Q: The target is a YHS domain-containing (seleno)protein from an unclassified Mesorhizobium.

Target sequence: MLAAPGLARATDLINQSSDGIAIRGYDTVAYFTDAKAVKGSEEFSYTWLGATWHFASAKHRDLFASDPVKYAPQYGGYCSDAMVDGFTANANPEAWRIVEGKLYLNTSQAALLEWELNTAEEIERADFQWGVIKANLTH

Starting minibinder: VTFPVFGLTPEEQGPAVEAIVRTLHDPALAALYSGRELDDLRRMKHALYAQDDGSADSPTARAVRRYQDEVRAAQ

The two are predicted to dock like this:
Amino acid sequence: MLAAPGLARATDLINQSSDGIAIRGYDTVAYFTDAKAVKGSEEFSYTWLGATWHFASAKHRDLFASDPVKYAPQYGGYCSDAMVDGFTANANPEAWRIVEGKLYLNTSQAALLEWELNTAEEIERADFQWGVIKANLTH
Amino acid sequence: VTFPVFGLTPEEQGPAVEAIVRTLHDPALAALYSGRELDDLRRMKHALYAQDDGSADSPTARAVRRYQDEVRAAQ
């Protein structure tokens, strides 16, 4: 299935729907403040890195706006386990973990469990792979 | 989501994922495959993760948990 006519398909920097909504509209601040996956509302939104981010409250939107790098998921919100293997896969907002203050998403509970087999090593490898992918997407 | 991509039943999905995860995470097993073959296994694995409901009770999650427990028990 081809995307819009006349454009080559490219991976977006942020895992987003065709409407441009990041992380299926989940409030990424809530992972840090509430330790749970919370669906946001279009009423509280912020545009960052080419995607629209939704939040459950104005407070969470404002926290994100003040420091998006802190509250955004690693790897653009793509699956952390797939990132170890050097490619992007859509994440399931319910399959999440915070490690050392950073948010990681995975495509499923199975992917999350696999990723947790060697978390520190998997993060190191995924950080490298993401660096390569980002360089290709921004150039 | 349909079976035609891989054609595996739910009872086949767990064992398939377990075999792939074991292969990718054991350096001796992984060394038996070319880079392209490993990439194909990784893609198949992630497609299988996407086919089930993604819950902790899914066939794939149960399979990975069994492998995780096996690895930890061997240490």
């Amino acid at each position: 299935m081809l995307a819009a006519p006349g454009l080559a398909r490219a991976t977006d920097l942020i895992n987003q729907s065709s409407d441009g909504i990041a992380i299926r509209g989940y409030d990424t601040v809530a992972y840090f403040t509430d330790a749970k996956a919370v669906k946001g509302s279009e009423e509280f939104s912020y545009t960052w890195l080419g995607a629209t981010w939704h939040f459950a409250s104005a407070k969470h939107r404002d926290l994100f706006a003040s420091d998006p790098v802190k509250y955004a998921p690693q790897y653009g919100g793509y699956c952390s386990d797939a990132m170890v293997d050097g490619f992007t896969a859509n994440a399931n907002p319910e399959a999440w973990r915070i490690v050392e203050g950073k948010l990681y998403l995975n495509t499923s509970q199975a992917a999350l469990l696999e990723w947790e087999l060697n978390t520190a090593e998997e993060i190191e490898r995924a950080d490298f792979q993401w660096g390569v992918i980002k360089a290709n997407l921004t150039h | 989501v349909t079976f035609p991509v891989f054609g595996l039943t739910p009872e086949e999905q767990g064992p398939a994922v377990e075999a792939i995860v074991r292969t990718l995470h054991d350096p001796a097993l992984a060394a038996l495959y070319s880079g392209r073959e490993l990439d194909d296994l990784r893609r198949m694995k992630h497609a299988l993760y996407a086919q089930d409901d993604g819950s902790a009770d899914s066939p794939t999650a149960r399979a990975v948990r069994r492998y995780q427990d096996e690895v930890r028990a061997a240490q």

A: All structures and substitution effects here are computed predictions, not measurements.

Q: Does glutamate in place of the binder's Phe6 compromise recognition of the target?

A: No, predicted recognition improves. Neither side chain at this loop position keeps steady contact with the target, so the contacts leave the gain unexplained. This candidate becomes the template, the design on which further substitutions are made.

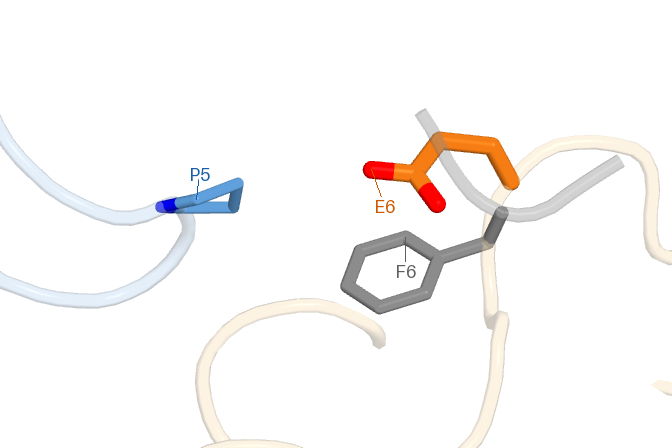
Glutamate in place of Phe6 near target Pro5, with the old side chain gray, the new one orange and target residues blue. Here and below, any dashes link polar atoms that lie close in one sampled model; some don't hold up in repeat predictions, and the text doesn't count them.

Q: Is binding worse or better with lysine in place of Arg42, glutamine in place of Arg43 and alanine in place of Gln68?

A: Better, as modelled. In helix 3, Lys42 still rests against target Asp85, though without arginine's salt bridge, and Gln43 settles against target Phe87, which Arg43 only grazed. In helix 4, Ala68 gives up a hydrogen bond to target Leu113's backbone. No single substitution can be credited, and all three enter the template.

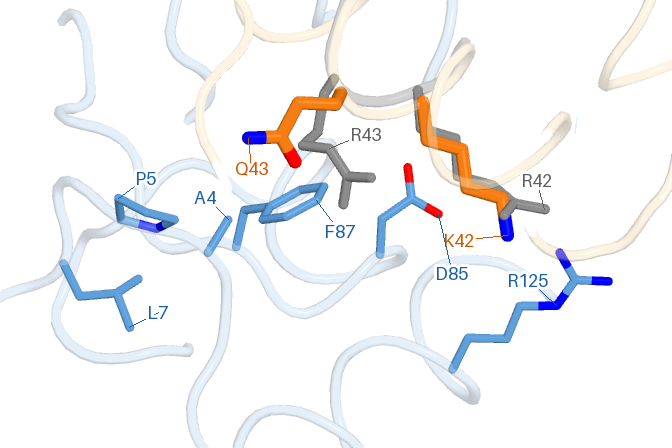
Lysine and glutamine in place of Arg42 and Arg43, with target Asp85, Phe87 and Arg125.

Q: Are glutamate in place of Asp57 and leucine in place of Thr60 bad news for binding?

A: No, predicted binding rises, and both join the template. Loop position 57 has no lasting target contact either way, and Leu60 touches target Ala110 less than threonine did. Leucine generally suits a helix better, so it may steady helix 4, but the contacts offer no explanation.

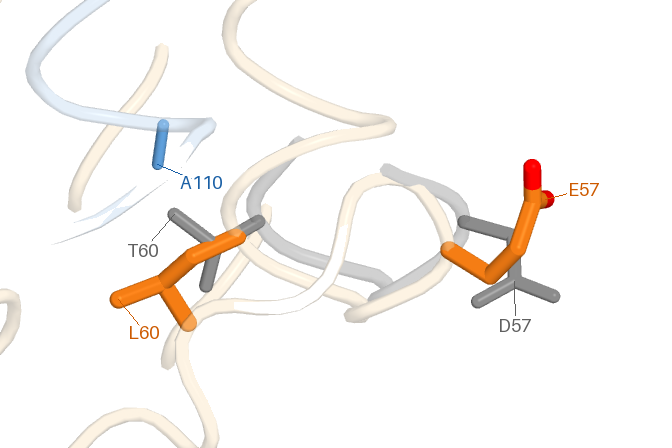
Leucine in place of Thr60 and glutamate in place of Asp57, with target Ala110.

Q: Tighter or looser binding with tryptophan in place of both Ala61 and Arg65?

A: Looser, in the prediction, so the template stays. Trp61 extends alanine's contact with target Ala110 to Gln109 and Leu113, while Trp65 meets Leu113 as arginine did. However, binder His25 loses contact with target Leu117, suggesting that the bulky rings shift how helix 4 sits.

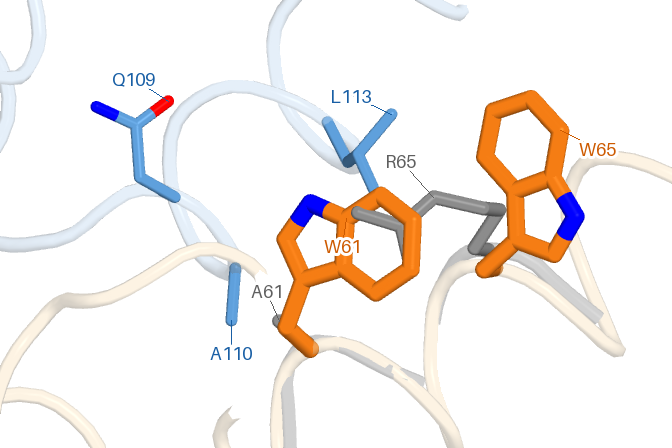
Tryptophan in place of Ala61 and Arg65, with target Gln109, Ala110 and Leu113.

Q: Does valine in place of Ala61 alone compromise recognition?

A: Yes, predicted recognition suffers. Valine reaches target Gln109 as well as Ala110, but the binder's loop lets go of Gln109, losing Gly54's backbone hydrogen bond and Ala56's contact. Binder His25 again leaves target Leu117. Position 61 seems to need a small side chain, and the template keeps alanine.

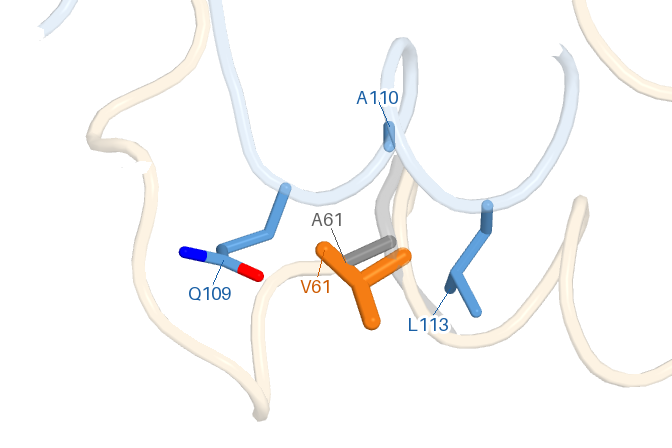
Valine in place of Ala61, with target Gln109, Ala110 and Leu113.

Q: Is binding worse or better with arginine in place of His25, proline in place of Ala56 and leucine in place of Val64?

A: Predicted to be worse, and none is kept. Arg25, in helix 1, still touches target Leu117 but loses histidine's hydrogen bond and packing with Glu114. Leu64 keeps target Leu113 but also leaves Glu114, while Pro56 stays against target Gln109. A poorer fit around Glu114 is a plausible cause.

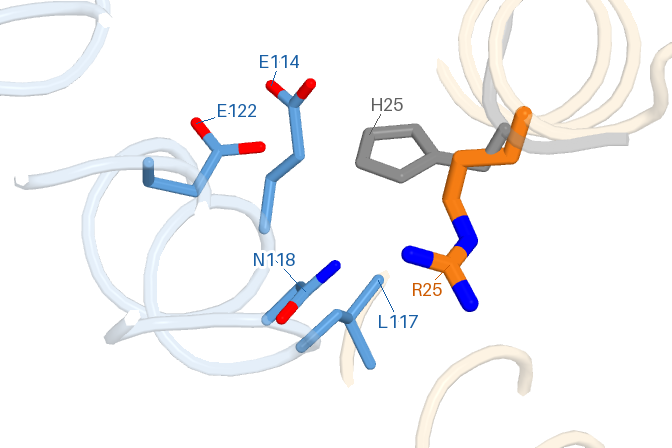
Arginine in place of His25, with target Glu114, Leu117, Asn118 and Glu122.

Q: Do aspartate in place of Lys42 and isoleucine in place of Ala56 spell bad news for binding?

A: Yes, predicted binding falls sharply, and both are dropped. Asp42 puts a negative charge beside target Asp85, where lysine offered a positive one. Ile56 simply preserves the contact with target Gln109, so repulsion is the likelier cause.

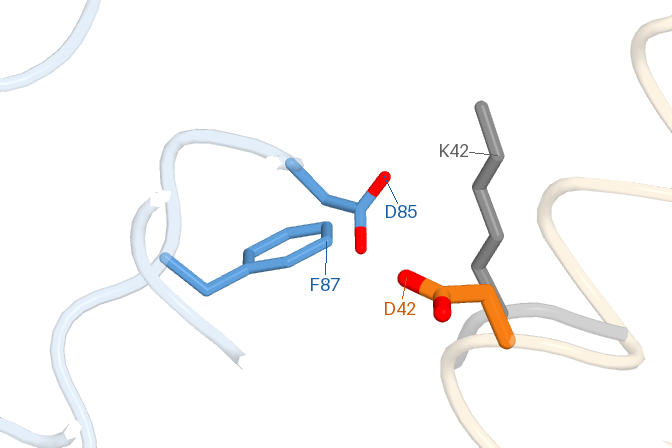
Aspartate in place of Lys42, with target Asp85 and Phe87.

Q: Tighter or looser after valine in place of both Ala47 and Gly54?

A: Looser, by prediction, leaving the template as it is. Val47 finds target Pro5 and Leu7 where alanine had no steady partner. Val54 meets target Asn92 but forfeits glycine's backbone hydrogen bond with Gln109, and binder Lys45 loses its salt bridge to target Asp81. The loop may need a shape that glycine adopts more easily.

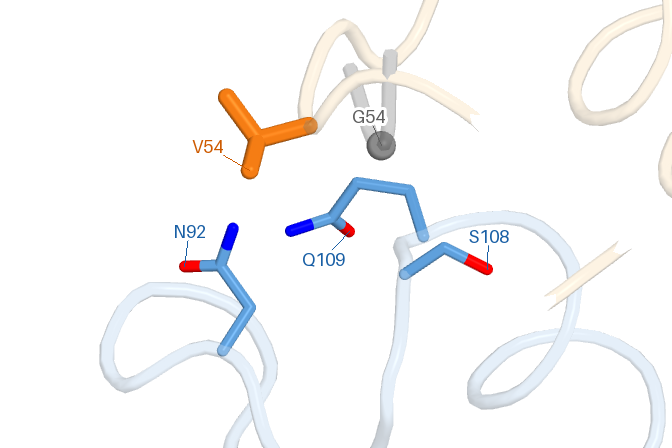
Valine in place of Gly54, with target Asn92, Ser108 and Gln109.

Q: Does phenylalanine in place of Ala56 compromise recognition?

A: No, predicted recognition is essentially unaffected. The ring lies against target Gln109 as alanine did and gains no other partner. This loop position apparently has room for bulk without rewarding it, and alanine stays.

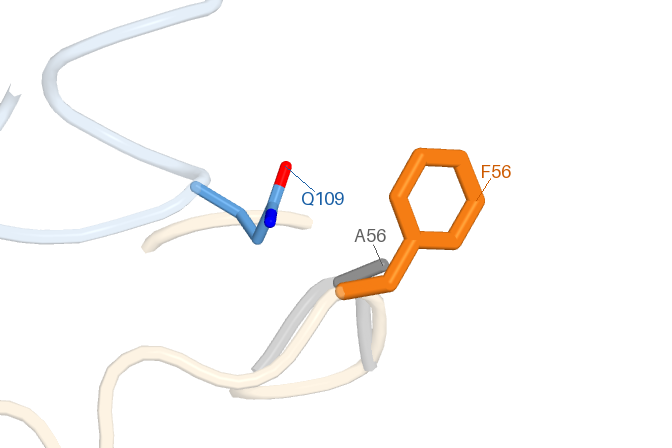
Phenylalanine in place of Ala56, with target Gln109.

Q: Is binding worse or better with leucine in place of Lys45, tyrosine in place of His46 and valine in place of Ala68?

A: Far worse in the prediction, so none carries forward. Lys45, in helix 3, forms salt bridges with target Asp81, Asp85 and Glu114, and uncharged leucine loses them all. Tyr46 retains histidine's partners, and Val68 gains packing on target Leu117. Leaving the acidic cluster without its lysine is probably costly, though the substitutions are not separated.

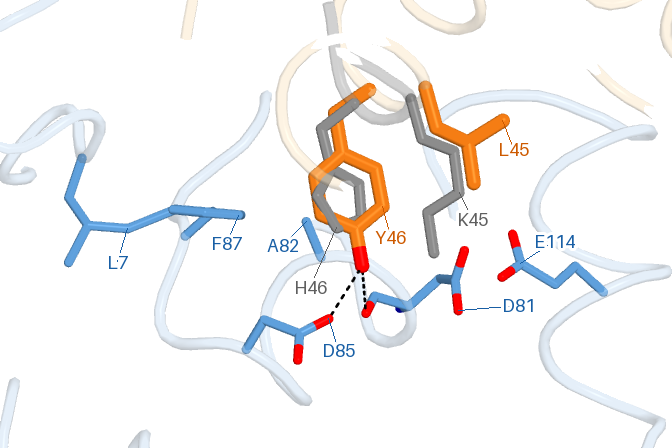
Tyrosine in place of His46 and leucine in place of Lys45, with target Asp81, Asp85, Phe87 and Glu114.

Q: Is it bad news to have tyrosine in place of His46 with valine in place of Leu60?

A: Yes, predicted binding drops steeply, and the template stands. Here Tyr46 touches target Ala82 and Phe87 but lacks histidine's contact with Asp81 and hydrogen bond to Asp85. Val60, like leucine, only brushes target Ala110. Both candidates carrying Tyr46 fare poorly, suggesting that the smaller histidine fits better, though valine could also weaken helix 4.

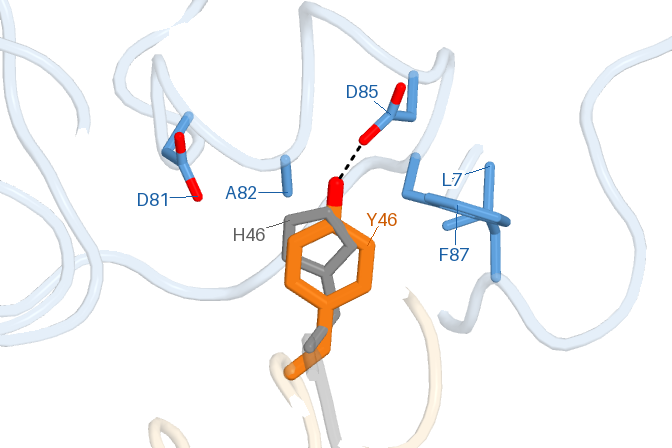
Tyrosine in place of His46, with target Asp81, Ala82, Asp85 and Phe87.

Q: Tighter or looser with serine in place of Tyr49?

A: Much looser, as computed. Tyr49, in helix 3, lies against target Thr107, Ala110 and Ala111 and hydrogen-bonds to Glu114. Serine holds none of these, apparently being too short, and binder His46 also loses touch with target Asp81. Tyrosine stays.

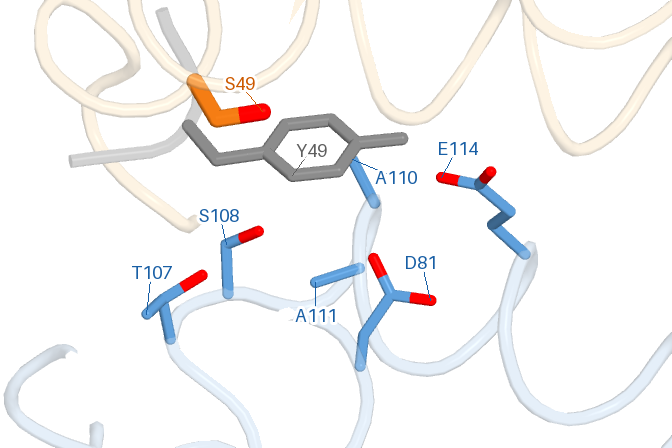
Serine in place of Tyr49, with target Thr107, Ala110, Ala111 and Glu114.

Q: Do leucine in place of Lys42 and glutamine in place of Ser55 compromise recognition?

A: Yes, predicted recognition is severely compromised, and neither is kept. Leu42 still touches target Asp85 but offers no complementary charge. Gln55 grazes target Gln109 as serine did, yet its neighbours Gly54 and Ala56 lose their hold on that residue. Either the missing charge or the disturbed loop could be responsible.

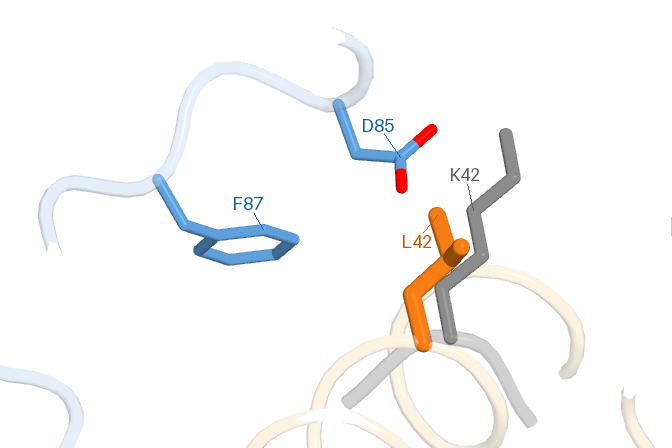
Leucine in place of Lys42, with target Asp85 and Phe87.

Q: Is binding worse or better with glutamate in place of Lys45, alanine in place of Tyr49 and glycine in place of Ala61?

A: Predicted to be far worse, so the template is unchanged. No reliable binding arrangement emerges, so the new contacts are unknown. Likely causes are a negative charge facing the target's acidic cluster and the loss of tyrosine's ring; glycine may also loosen helix 4.

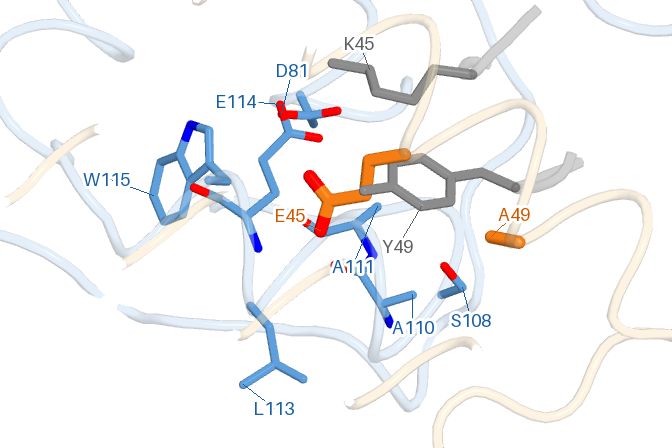
Alanine in place of Tyr49 and glutamate in place of Lys45, laid onto the template's pose, with target Asp81, Ala110, Ala111 and Glu114.

Q: Are arginine in place of Gln43 and glycine in place of Ala56 bad news?

A: No, the predicted news is neutral, and the template stays. Arg43 rests on target Phe87, which glutamine does not steadily touch in the current template, while Gly56 nearly loses target Gln109. Either both contacts matter little or the effects cancel.

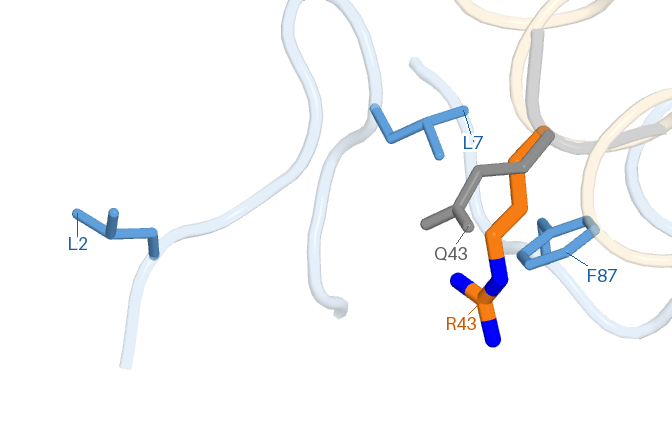
Arginine in place of Gln43, with target Leu2, Leu7 and Phe87.

Q: Tighter or looser with tryptophan in place of Tyr49?

A: Much looser, the prediction says, so tyrosine remains. Tryptophan still covers target Ala110 and Ala111, but loses Thr107 and hydrogen-bonds to Asp81 instead of Glu114. Together with the serine result, this suggests that the site needs both tyrosine's ring size and its precisely placed hydroxyl.

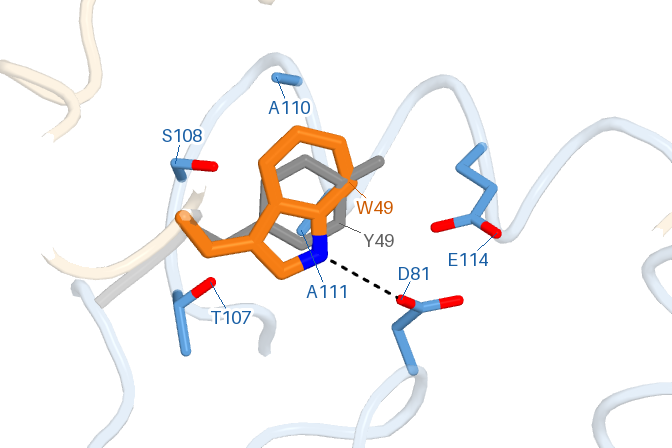
Tryptophan in place of Tyr49, with target Asp81, Thr107, Ala110, Ala111 and Glu114.

Q: Does alanine in place of Val21 compromise recognition?

A: Yes, predicted recognition weakens, and valine is retained. In helix 1, Val21 presses on target Glu114, which alanine hardly reaches. Binder His25 also loses packing with target Glu114 and Leu117, and binder Lys45 its salt bridge to target Asp81. Valine's bulk may keep these side chains aligned.

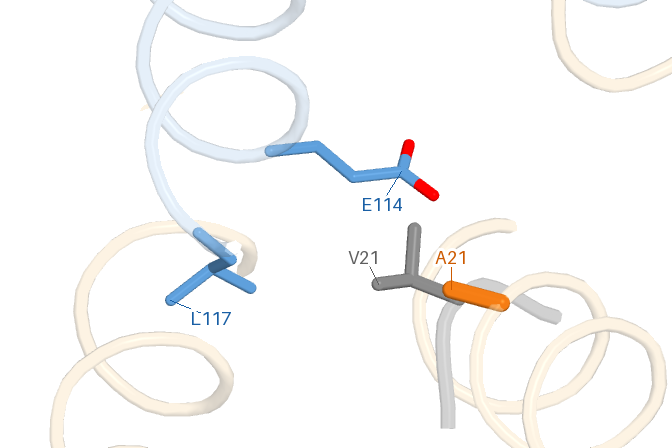
Alanine in place of Val21, with target Glu114 and Leu117.

Q: Is binding worse or better with methionine in place of Gln43 and arginine in place of His46?

A: Worse, as modelled, and neither is adopted. Met43 gains contact with target Phe87. Arg46 forms salt bridges with target Asp81 and Asp85 but gives up histidine's contact with Phe87. Histidine's fit may matter more than added charge, although methionine could share the blame.

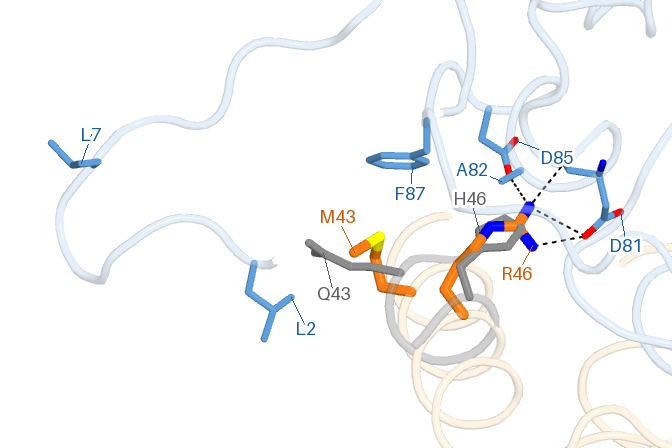
Arginine in place of His46 and methionine in place of Gln43, with target Asp81, Ala82, Asp85 and Phe87.

Q: Which design is best overall?

A: The third candidate, carrying Glu6, Lys42, Gln43, Glu57, Leu60 and Ala68. It is predicted to bind far better than the starting design, with a confidently modelled interface.

Its sequence: VTFPVEGLTPEEQGPAVEAIVRTLHDPALAALYSGRELDDLKQMKHALYAQDDGSAESPLARAVRRYADEVRAAQ

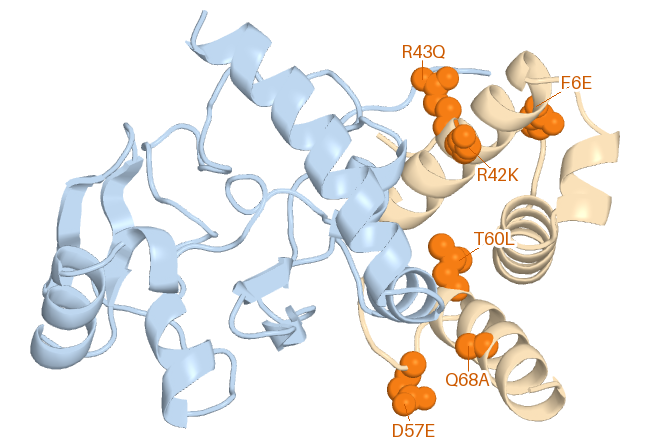
The final complex, with the target pale blue, the binder pale orange and side chains that differ from the start as orange spheres.

Q: What does this target want from a binder?

A: The predictions favor positive and hydrogen-bonding side chains facing the target's Asp81, Asp85 and Glu114. On the binder, that means lysine at 45, a positive residue at 42, and histidines at 25 and 46, though the evidence for these comes from combined substitutions. Single substitutions support tyrosine at 49, valine at 21 and the small alanine at 61.

The favored design also keeps Gly54's backbone bond to target Gln109, while its Val64, Arg65 and Tyr67 cover the target's hydrophobic Leu113 and Leu117. Position 56 tolerates bulk, and the predicted gains come from substitutions at the edge of the interface or away from it.

The predictions argue against acidic or hydrophobic residues at 42 and 45, larger side chains at 46, 54 and 61, shrinking Val21, and replacing Tyr49. Extra contacts tend not to help when they displace the existing hydrogen bonds and salt bridges.